Reshaping a nanobody against a DUF4258 domain-containing protein

The surface this nanobody covers on its target, a DUF4258 domain-containing protein, is the side of a helix, together with the strands and loops around it. Small hydrophobic side chains lie there among charged and polar ones. All structures here are computed, so every effect on binding is a prediction, not a measurement.

Target sequence: MDVILTDHARFEIQRRGIEEADIVAVINRPQQRIPSLKGRTILQSKYFDKTEGKEMLLRIIGKESPKQFIVITAYKTSKVEKYWVKEAKK

Starting nanobody: QVQLVESGGGLVQAGGSLRLSCAASRSISIVPIMGWYRQAPGKQRELVADISSIGLDRYADSVKGRFTIARDNAKNTAYLQMNSLKPEDTAVYYCNALIYSRTTEKLWGQGTQVTVSS

Residues are numbered sequentially along each chain, without an antibody numbering scheme. At the outset, the binder's CDR1 loop lies over the target's helix around A21, CDR2 meets target D22, R29 and Y47, and CDR3 reaches the target's N-terminus. Mutations are always in the binder, and each variant is built on and compared with the reference, the best design so far.

What happens with S52D+S53Y in CDR2? The pair brings a large predicted loss. Binder S52 only grazes target A25 and R29, while S53 hydrogen bonds to target D22 and the backbone of A21. The variant has no reliably modelled placement, so its contacts cannot be read, and the starting design remains the reference.

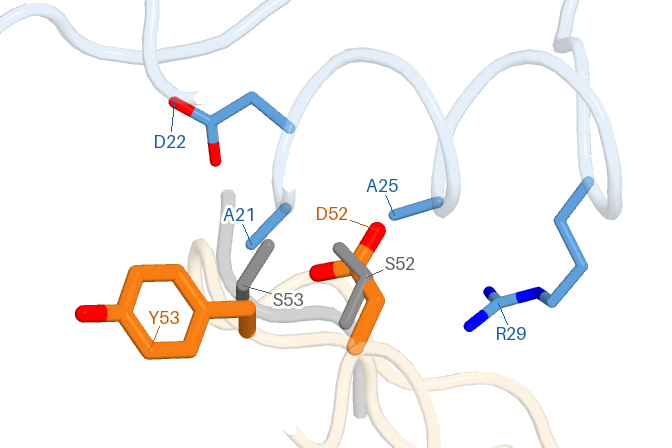
S52D+S53Y near target A21, D22, A25 and R29, with old side chains in gray, new ones in orange and target residues in blue. The close-ups each come from a single predicted structure, whose polar contacts are dashed; some don't hold up in repeat predictions, and the text doesn't count them.

How does I30L+S52L, spanning CDR1 and CDR2, fare? It is expected to be a stronger binder and becomes the reference. Binder L30 rests on target E20 and A21 as isoleucine does, while L52 settles against target A25 and R29, which serine hardly reaches. Binder Y100 also trades target V3 for E20, gaining a hydrogen bond there. Leucine plausibly fills space beside the alanine and the arginine's hydrocarbon stem, though neither mutation is tested alone.

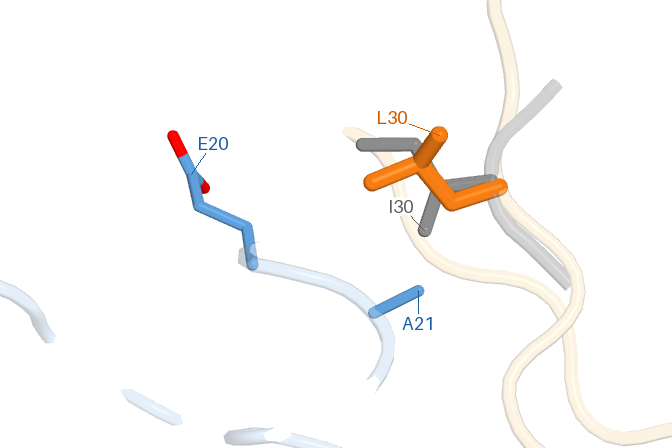
I30L beside target E20 and A21.

What comes of P32L+I54L, in the same loops? Binding is predicted to weaken sharply. Binder L32 covers target A21, V24 and A25 just as proline does, and L54 keeps target D22 and Y47 while adding V26 and a backbone hydrogen bond to D22. Elsewhere, binder I33 leaves target A25, and binder L56 and Y100 lose hydrogen bonds to target R29 and E20. The cost may lie in these disturbed neighbors.

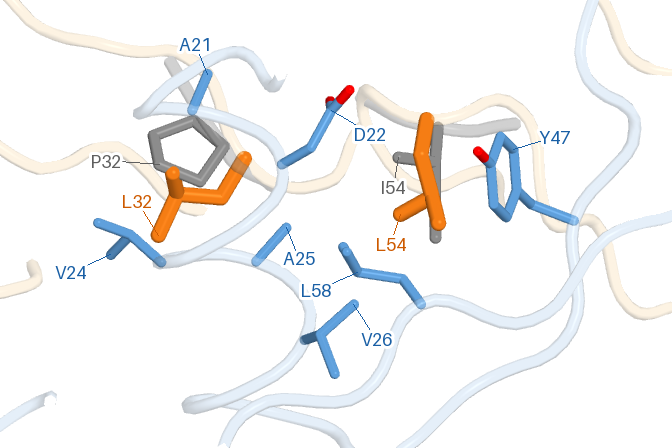
P32L+I54L among target A21, D22, V24, A25, V26, Y47 and L58.

And L30Q+S53Y? This is a predicted loss. Binder Q30 gains a hydrogen bond to the backbone of target A21 but lets go of E20. Binder Y53 leans on target E19 and A21, giving up serine's hydrogen bond to D22. Both variants with Y53 do poorly, suggesting that a small hydroxyl suits this spot, although each carries a second mutation.

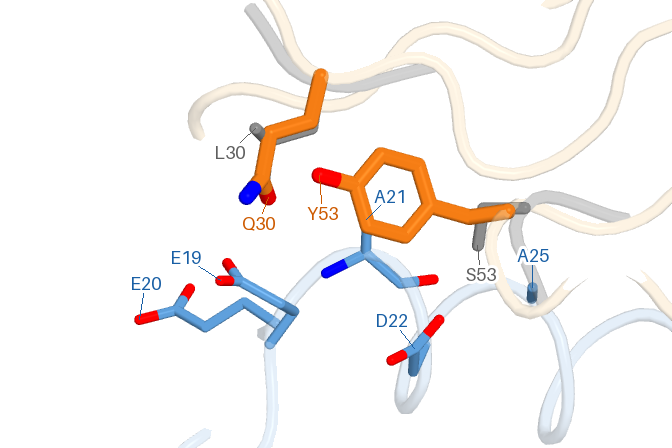
L30Q+S53Y with target E19, E20, A21, D22 and A25.

What does I54G do in CDR2? It is expected to make a weaker binder. Binder I54 lies against target D22 and Y47, whereas glycine offers only a backbone hydrogen bond to D22. With this mutation isolated, the likely lesson is that hydrophobic contact with the tyrosine is worth keeping, though glycine may also loosen the loop.

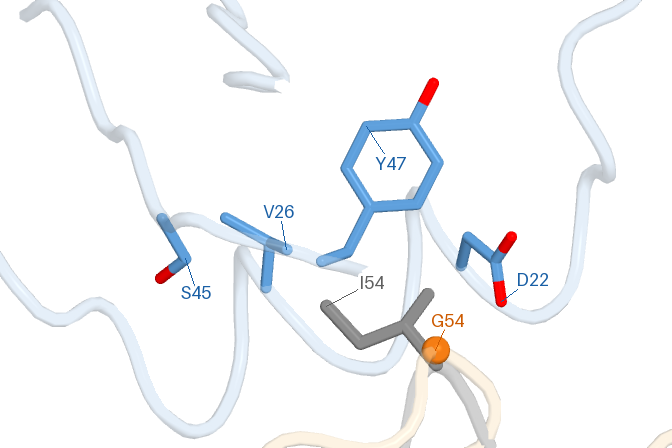
I54G near target D22, V26, S45 and Y47.

How does P32L behave on its own? It is predicted to weaken binding. Leucine again meets target A21, V24 and A25, and binder I33, L56 and Y100 lose the same contacts as with P32L+I54L, despite new hydrogen bonds elsewhere. Proline's compact ring restricts the backbone, so it may hold CDR1 in a shape that leucine cannot.

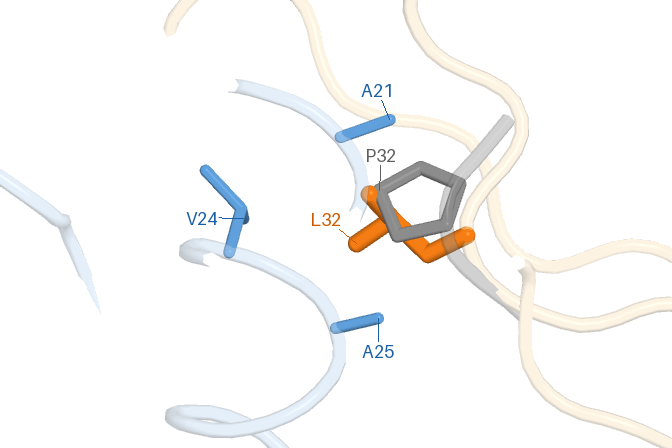
P32L against target A21, V24 and A25.

What about R102G in CDR3? The result is a predicted gain, and this variant is the new reference. Neither arginine nor glycine does more than brush target V3. Binder Y100, however, regains contact with V3 and a hydrogen bond to its backbone, giving up the one to target E20, and binder I54 reaches target L58. The benefit appears indirect, perhaps because glycine lets the loop turn more easily.

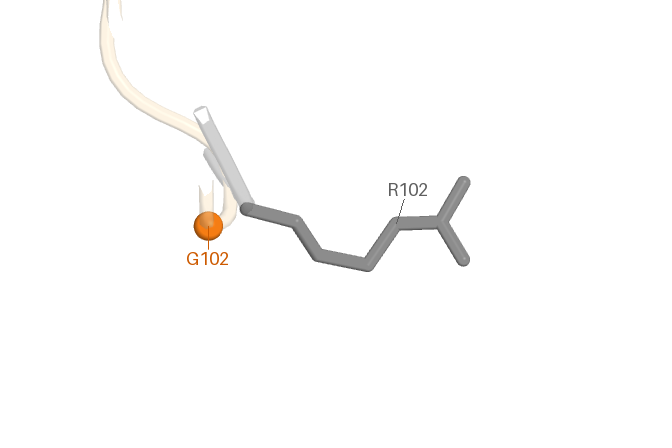
R102G, with no target residue near enough to be drawn.

Where does P32Y lead? It leads to a large predicted loss. Binder P32 sits closely over target A21, V24 and A25, but with tyrosine no dependable bound arrangement emerges. An aromatic ring is probably too bulky for this position against the helix.

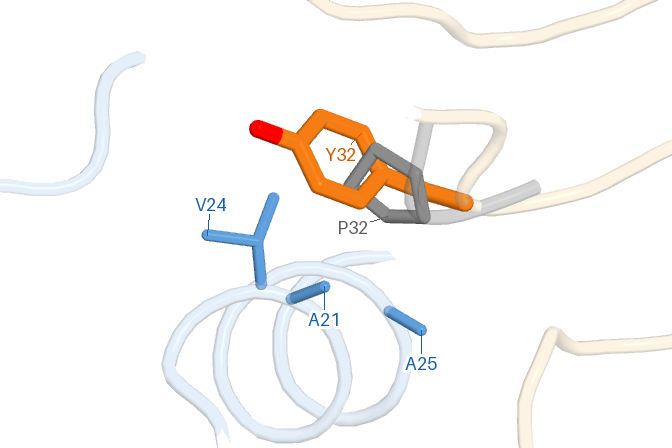
P32Y with target A21, V24 and A25.

How does CDR3 respond to T103S+T104I? The variant is expected to be a weaker binder. At binder position 103, serine retains little of threonine's contact with target D2. Binder I104 keeps a backbone hydrogen bond to D2 but loses threonine's other bonds, to D2 and the backbone of target M1. The missing hydroxyl is a reasonable explanation, though T103S may contribute.

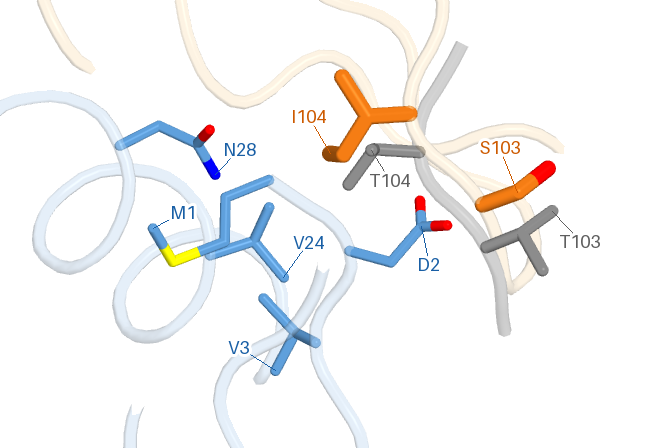
T103S+T104I near target M1, D2, V3, V24 and N28.

What is the effect of D50Y in CDR2? Predicted binding is essentially unchanged, and the reference stays. Binder D50 forms a salt bridge with target R29, and tyrosine lies against that arginine instead. Binder R58 moves away from R29, ending a close approach of like charges, and binder L52 picks up target V26. These changes may offset the lost salt bridge.

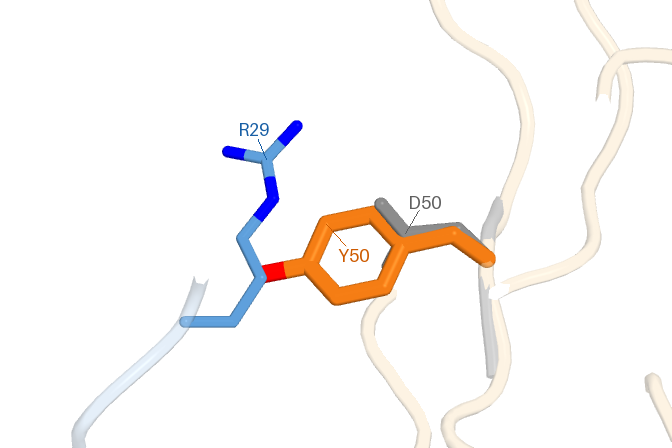
D50Y beside target R29.

What follows from I54R+R58T, both in CDR2? A much weaker binder is expected. Binder R54 gains a salt bridge with target D22 and still touches Y47, though no longer target L58. Binder T58 replaces a like-charge encounter with a hydrogen bond to target R29. Both changes look attractive, yet binder L30 loses target E20 and binder S53 loses its bond to the A21 backbone. The contacts do not readily explain so large a drop.

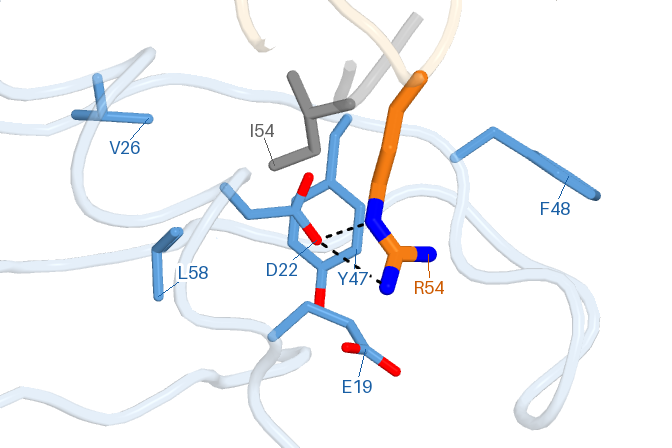
I54R among target E19, D22, V26, Y47, F48 and L58.

How do P32V+L98E, in CDR1 and CDR3, work out? Together they are predicted to weaken binding. Binder V32 holds target V24 and A25 but misses A21, and E98 keeps almost none of leucine's contact with target N28. Binder T104 also loses its bond to target M1. Coverage of the helix thins at both positions, so either mutation could be responsible.

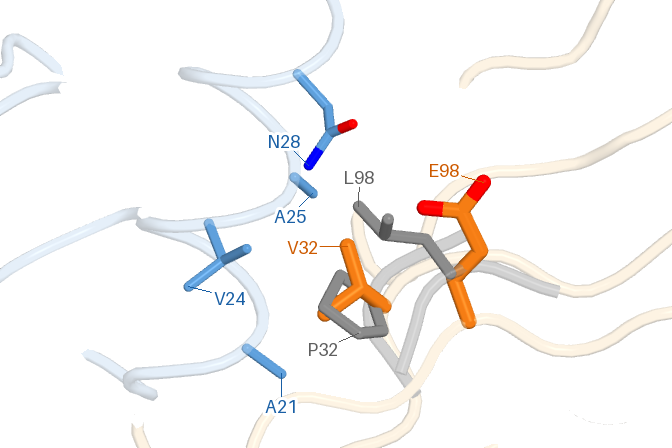
P32V+L98E with target A21, V24, A25 and N28.

What does T104K bring to CDR3? It brings a predicted loss. Threonine's hydrogen bonds to target M1 and D2 give way to simple contact with M1, and lysine forms no salt bridge with D2. Binder P32 also slips off target A21. As with T104I, the inference is that a short hydroxyl side chain suits the target's N-terminus.

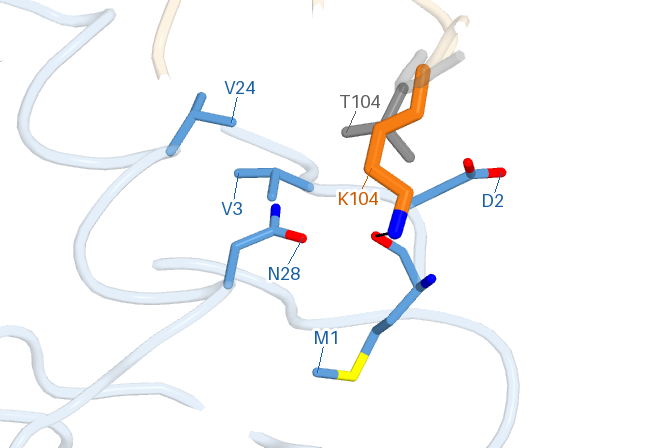
T104K near target M1, D2, V3, V24 and N28.

What does P32L do now that the reference carries G102? Here the predicted loss is large. Leucine still touches target A21, V24 and A25, but binder Y100 leaves target E20, and binder T104 loses hydrogen bonds involving the backbone at target M1 and D2. Again, replacing the proline seems to unsettle other parts of the interface.

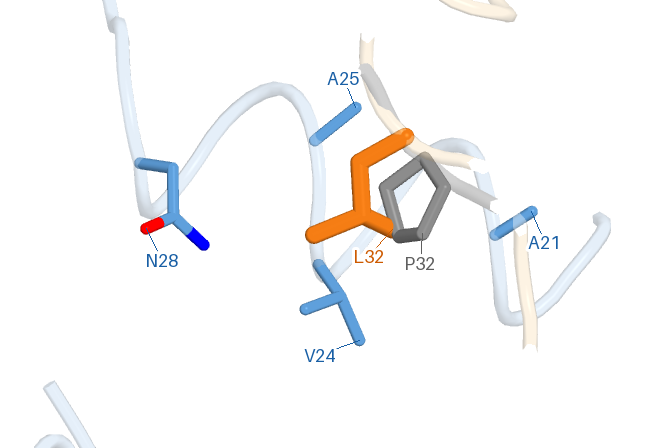
P32L beside target A21, V24, A25 and N28.

And L30W+Y100S, in CDR1 and CDR3? This variant is expected to be a far weaker binder. Binder Y100 spans target V3, L5, E20 and V24 and hydrogen bonds to the V3 backbone, whereas serine scarcely reaches V24. Binder W30, despite its size, loses target E20 and only skims A21. Removing the broad aromatic contact probably hurts, but its share cannot be separated from the tryptophan's.

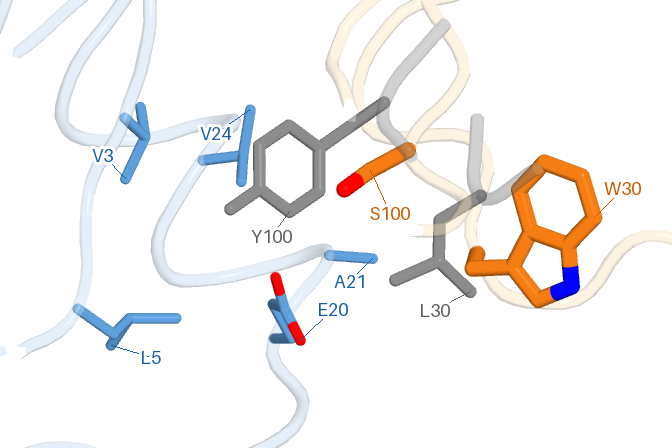
L30W+Y100S with target V3, L5, E20, A21 and V24.

What happens with I33V in CDR1? There is no appreciable change in predicted binding, so the reference is kept. Binder I33 touches target A25, while the shorter valine only comes near target N28. That contact with the alanine appears to be dispensable.

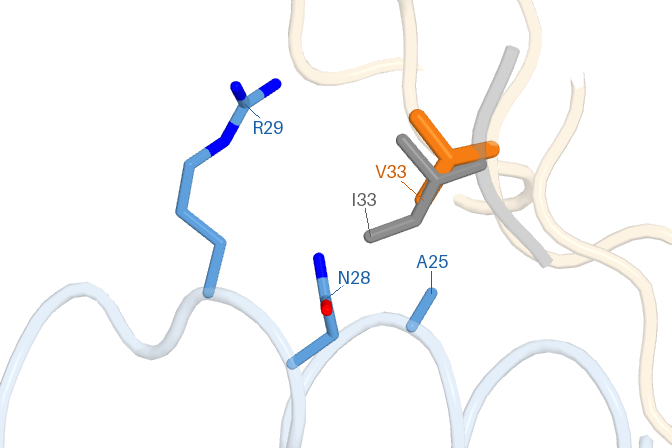
I33V near target A25, N28 and R29.

How does I28N+L56V, in CDR1 and CDR2, compare? It is predicted to strengthen binding and takes over as the reference. Binder position 28 has no lasting target contact with either side chain. Binder L56 rests on target Q31, whereas V56 meets target Y47 and makes a backbone hydrogen bond to R29. Binder L30 moves from target E20 to E19, and binder S53 loses its bond to the A21 backbone. The shorter valine may seat CDR2 more closely, but an indirect effect of I28N remains possible.

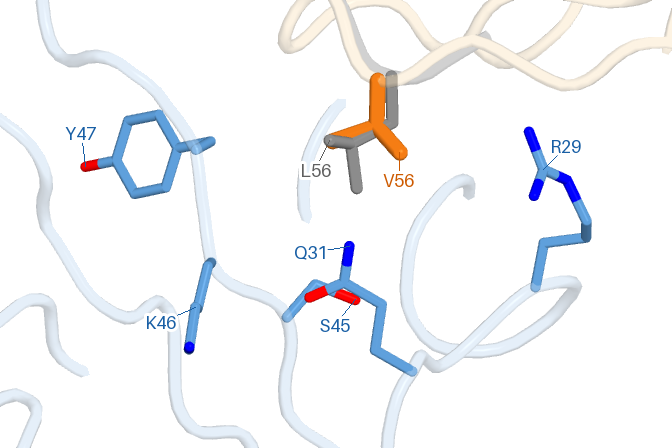
L56V among target R29, Q31, S45, K46 and Y47.

What comes of L52F+I54R in CDR2? Predicted binding falls steeply. Binder F52 touches target A25 and R29 as leucine does. Binder R54 forms a salt bridge with target D22 but leaves Y47, and binder S53 loses its hydrogen bond to D22. Both variants with R54 fare badly despite the salt bridge, hinting that arginine fits poorly here, although it is never tested alone.

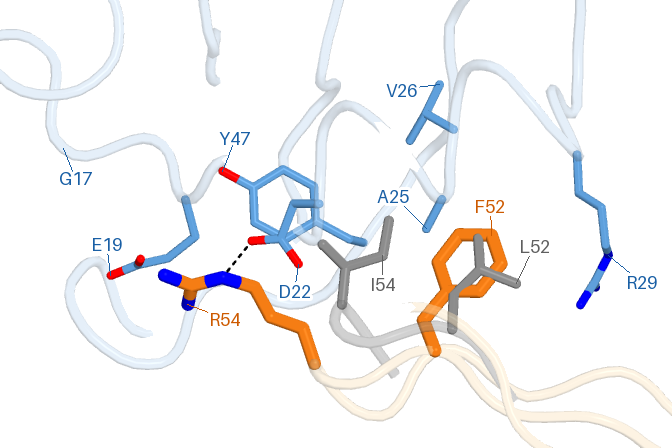
L52F+I54R with target G17, E19, D22, A25, V26, R29 and Y47.

What does D50L+R58G do to CDR2? It produces a large predicted loss. Binder L50 touches target R29 without aspartate's salt bridge, G58 gives up arginine's contact with R29, and the nanobody settles into a different position. Since D50Y is tolerated, the lost salt bridge alone seems an insufficient explanation; stripping down both side chains around R29 may be what matters.

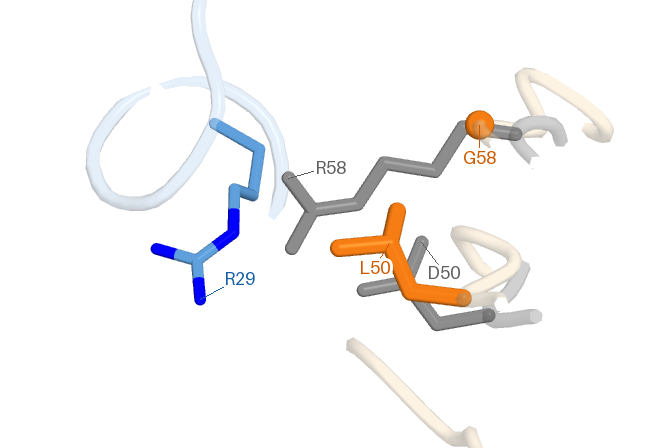
D50L+R58G beside target R29.

The best design overall carries I28N+I30L+S52L+L56V+R102G. It is expected to be a much stronger binder than the starting nanobody, and its interface is modelled with confidence.

Final sequence: QVQLVESGGGLVQAGGSLRLSCAASRSNSLVPIMGWYRQAPGKQRELVADILSIGVDRYADSVKGRFTIARDNAKNTAYLQMNSLKPEDTAVYYCNALIYSGTTEKLWGQGTQVTVSS

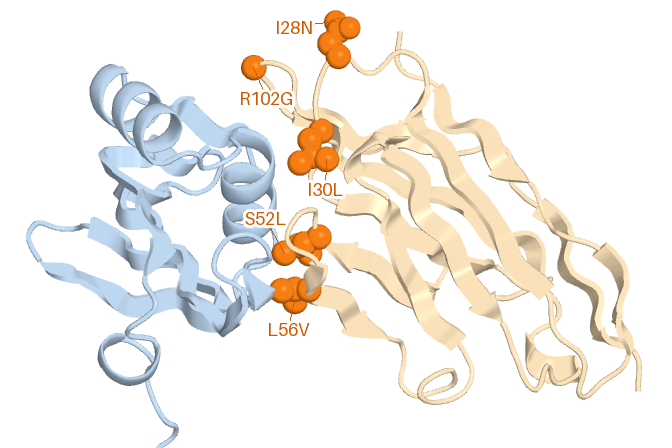
The whole final complex, with the target in pale blue, the binder in pale orange and the side chains that differ from the start as orange spheres.

What, then, does this target want from a binder? The predictions favor compact hydrophobic side chains over its helix. The clearest case is binder P32 against target A21, V24 and A25, where every variant lacking the proline does worse. Binder L30 by target A21, L52 by target A25 and R29, and I54 and V56 by target Y47 extend that cover, with binder L98 at target N28 and the aromatic Y100 across target E20 and V24. Much of this support comes from paired mutations, so individual credit is uncertain.

At the target's aspartates, the predictions favor short hydroxyl side chains: binder S53 for D22 and T104 for D2. Target R29 accepts either aspartate or tyrosine at binder position 50, with binder R58 alongside, and glycine is preferred to arginine at binder position 102. They argue against replacing binder P32, removing the side chain at position 54, and, more tentatively, placing bulky aromatics at 30, 52 or 53 or shrinking Y100. Above all, they give no support to putting a long positive side chain at binder position 54 or 104 simply because a target aspartate lies nearby.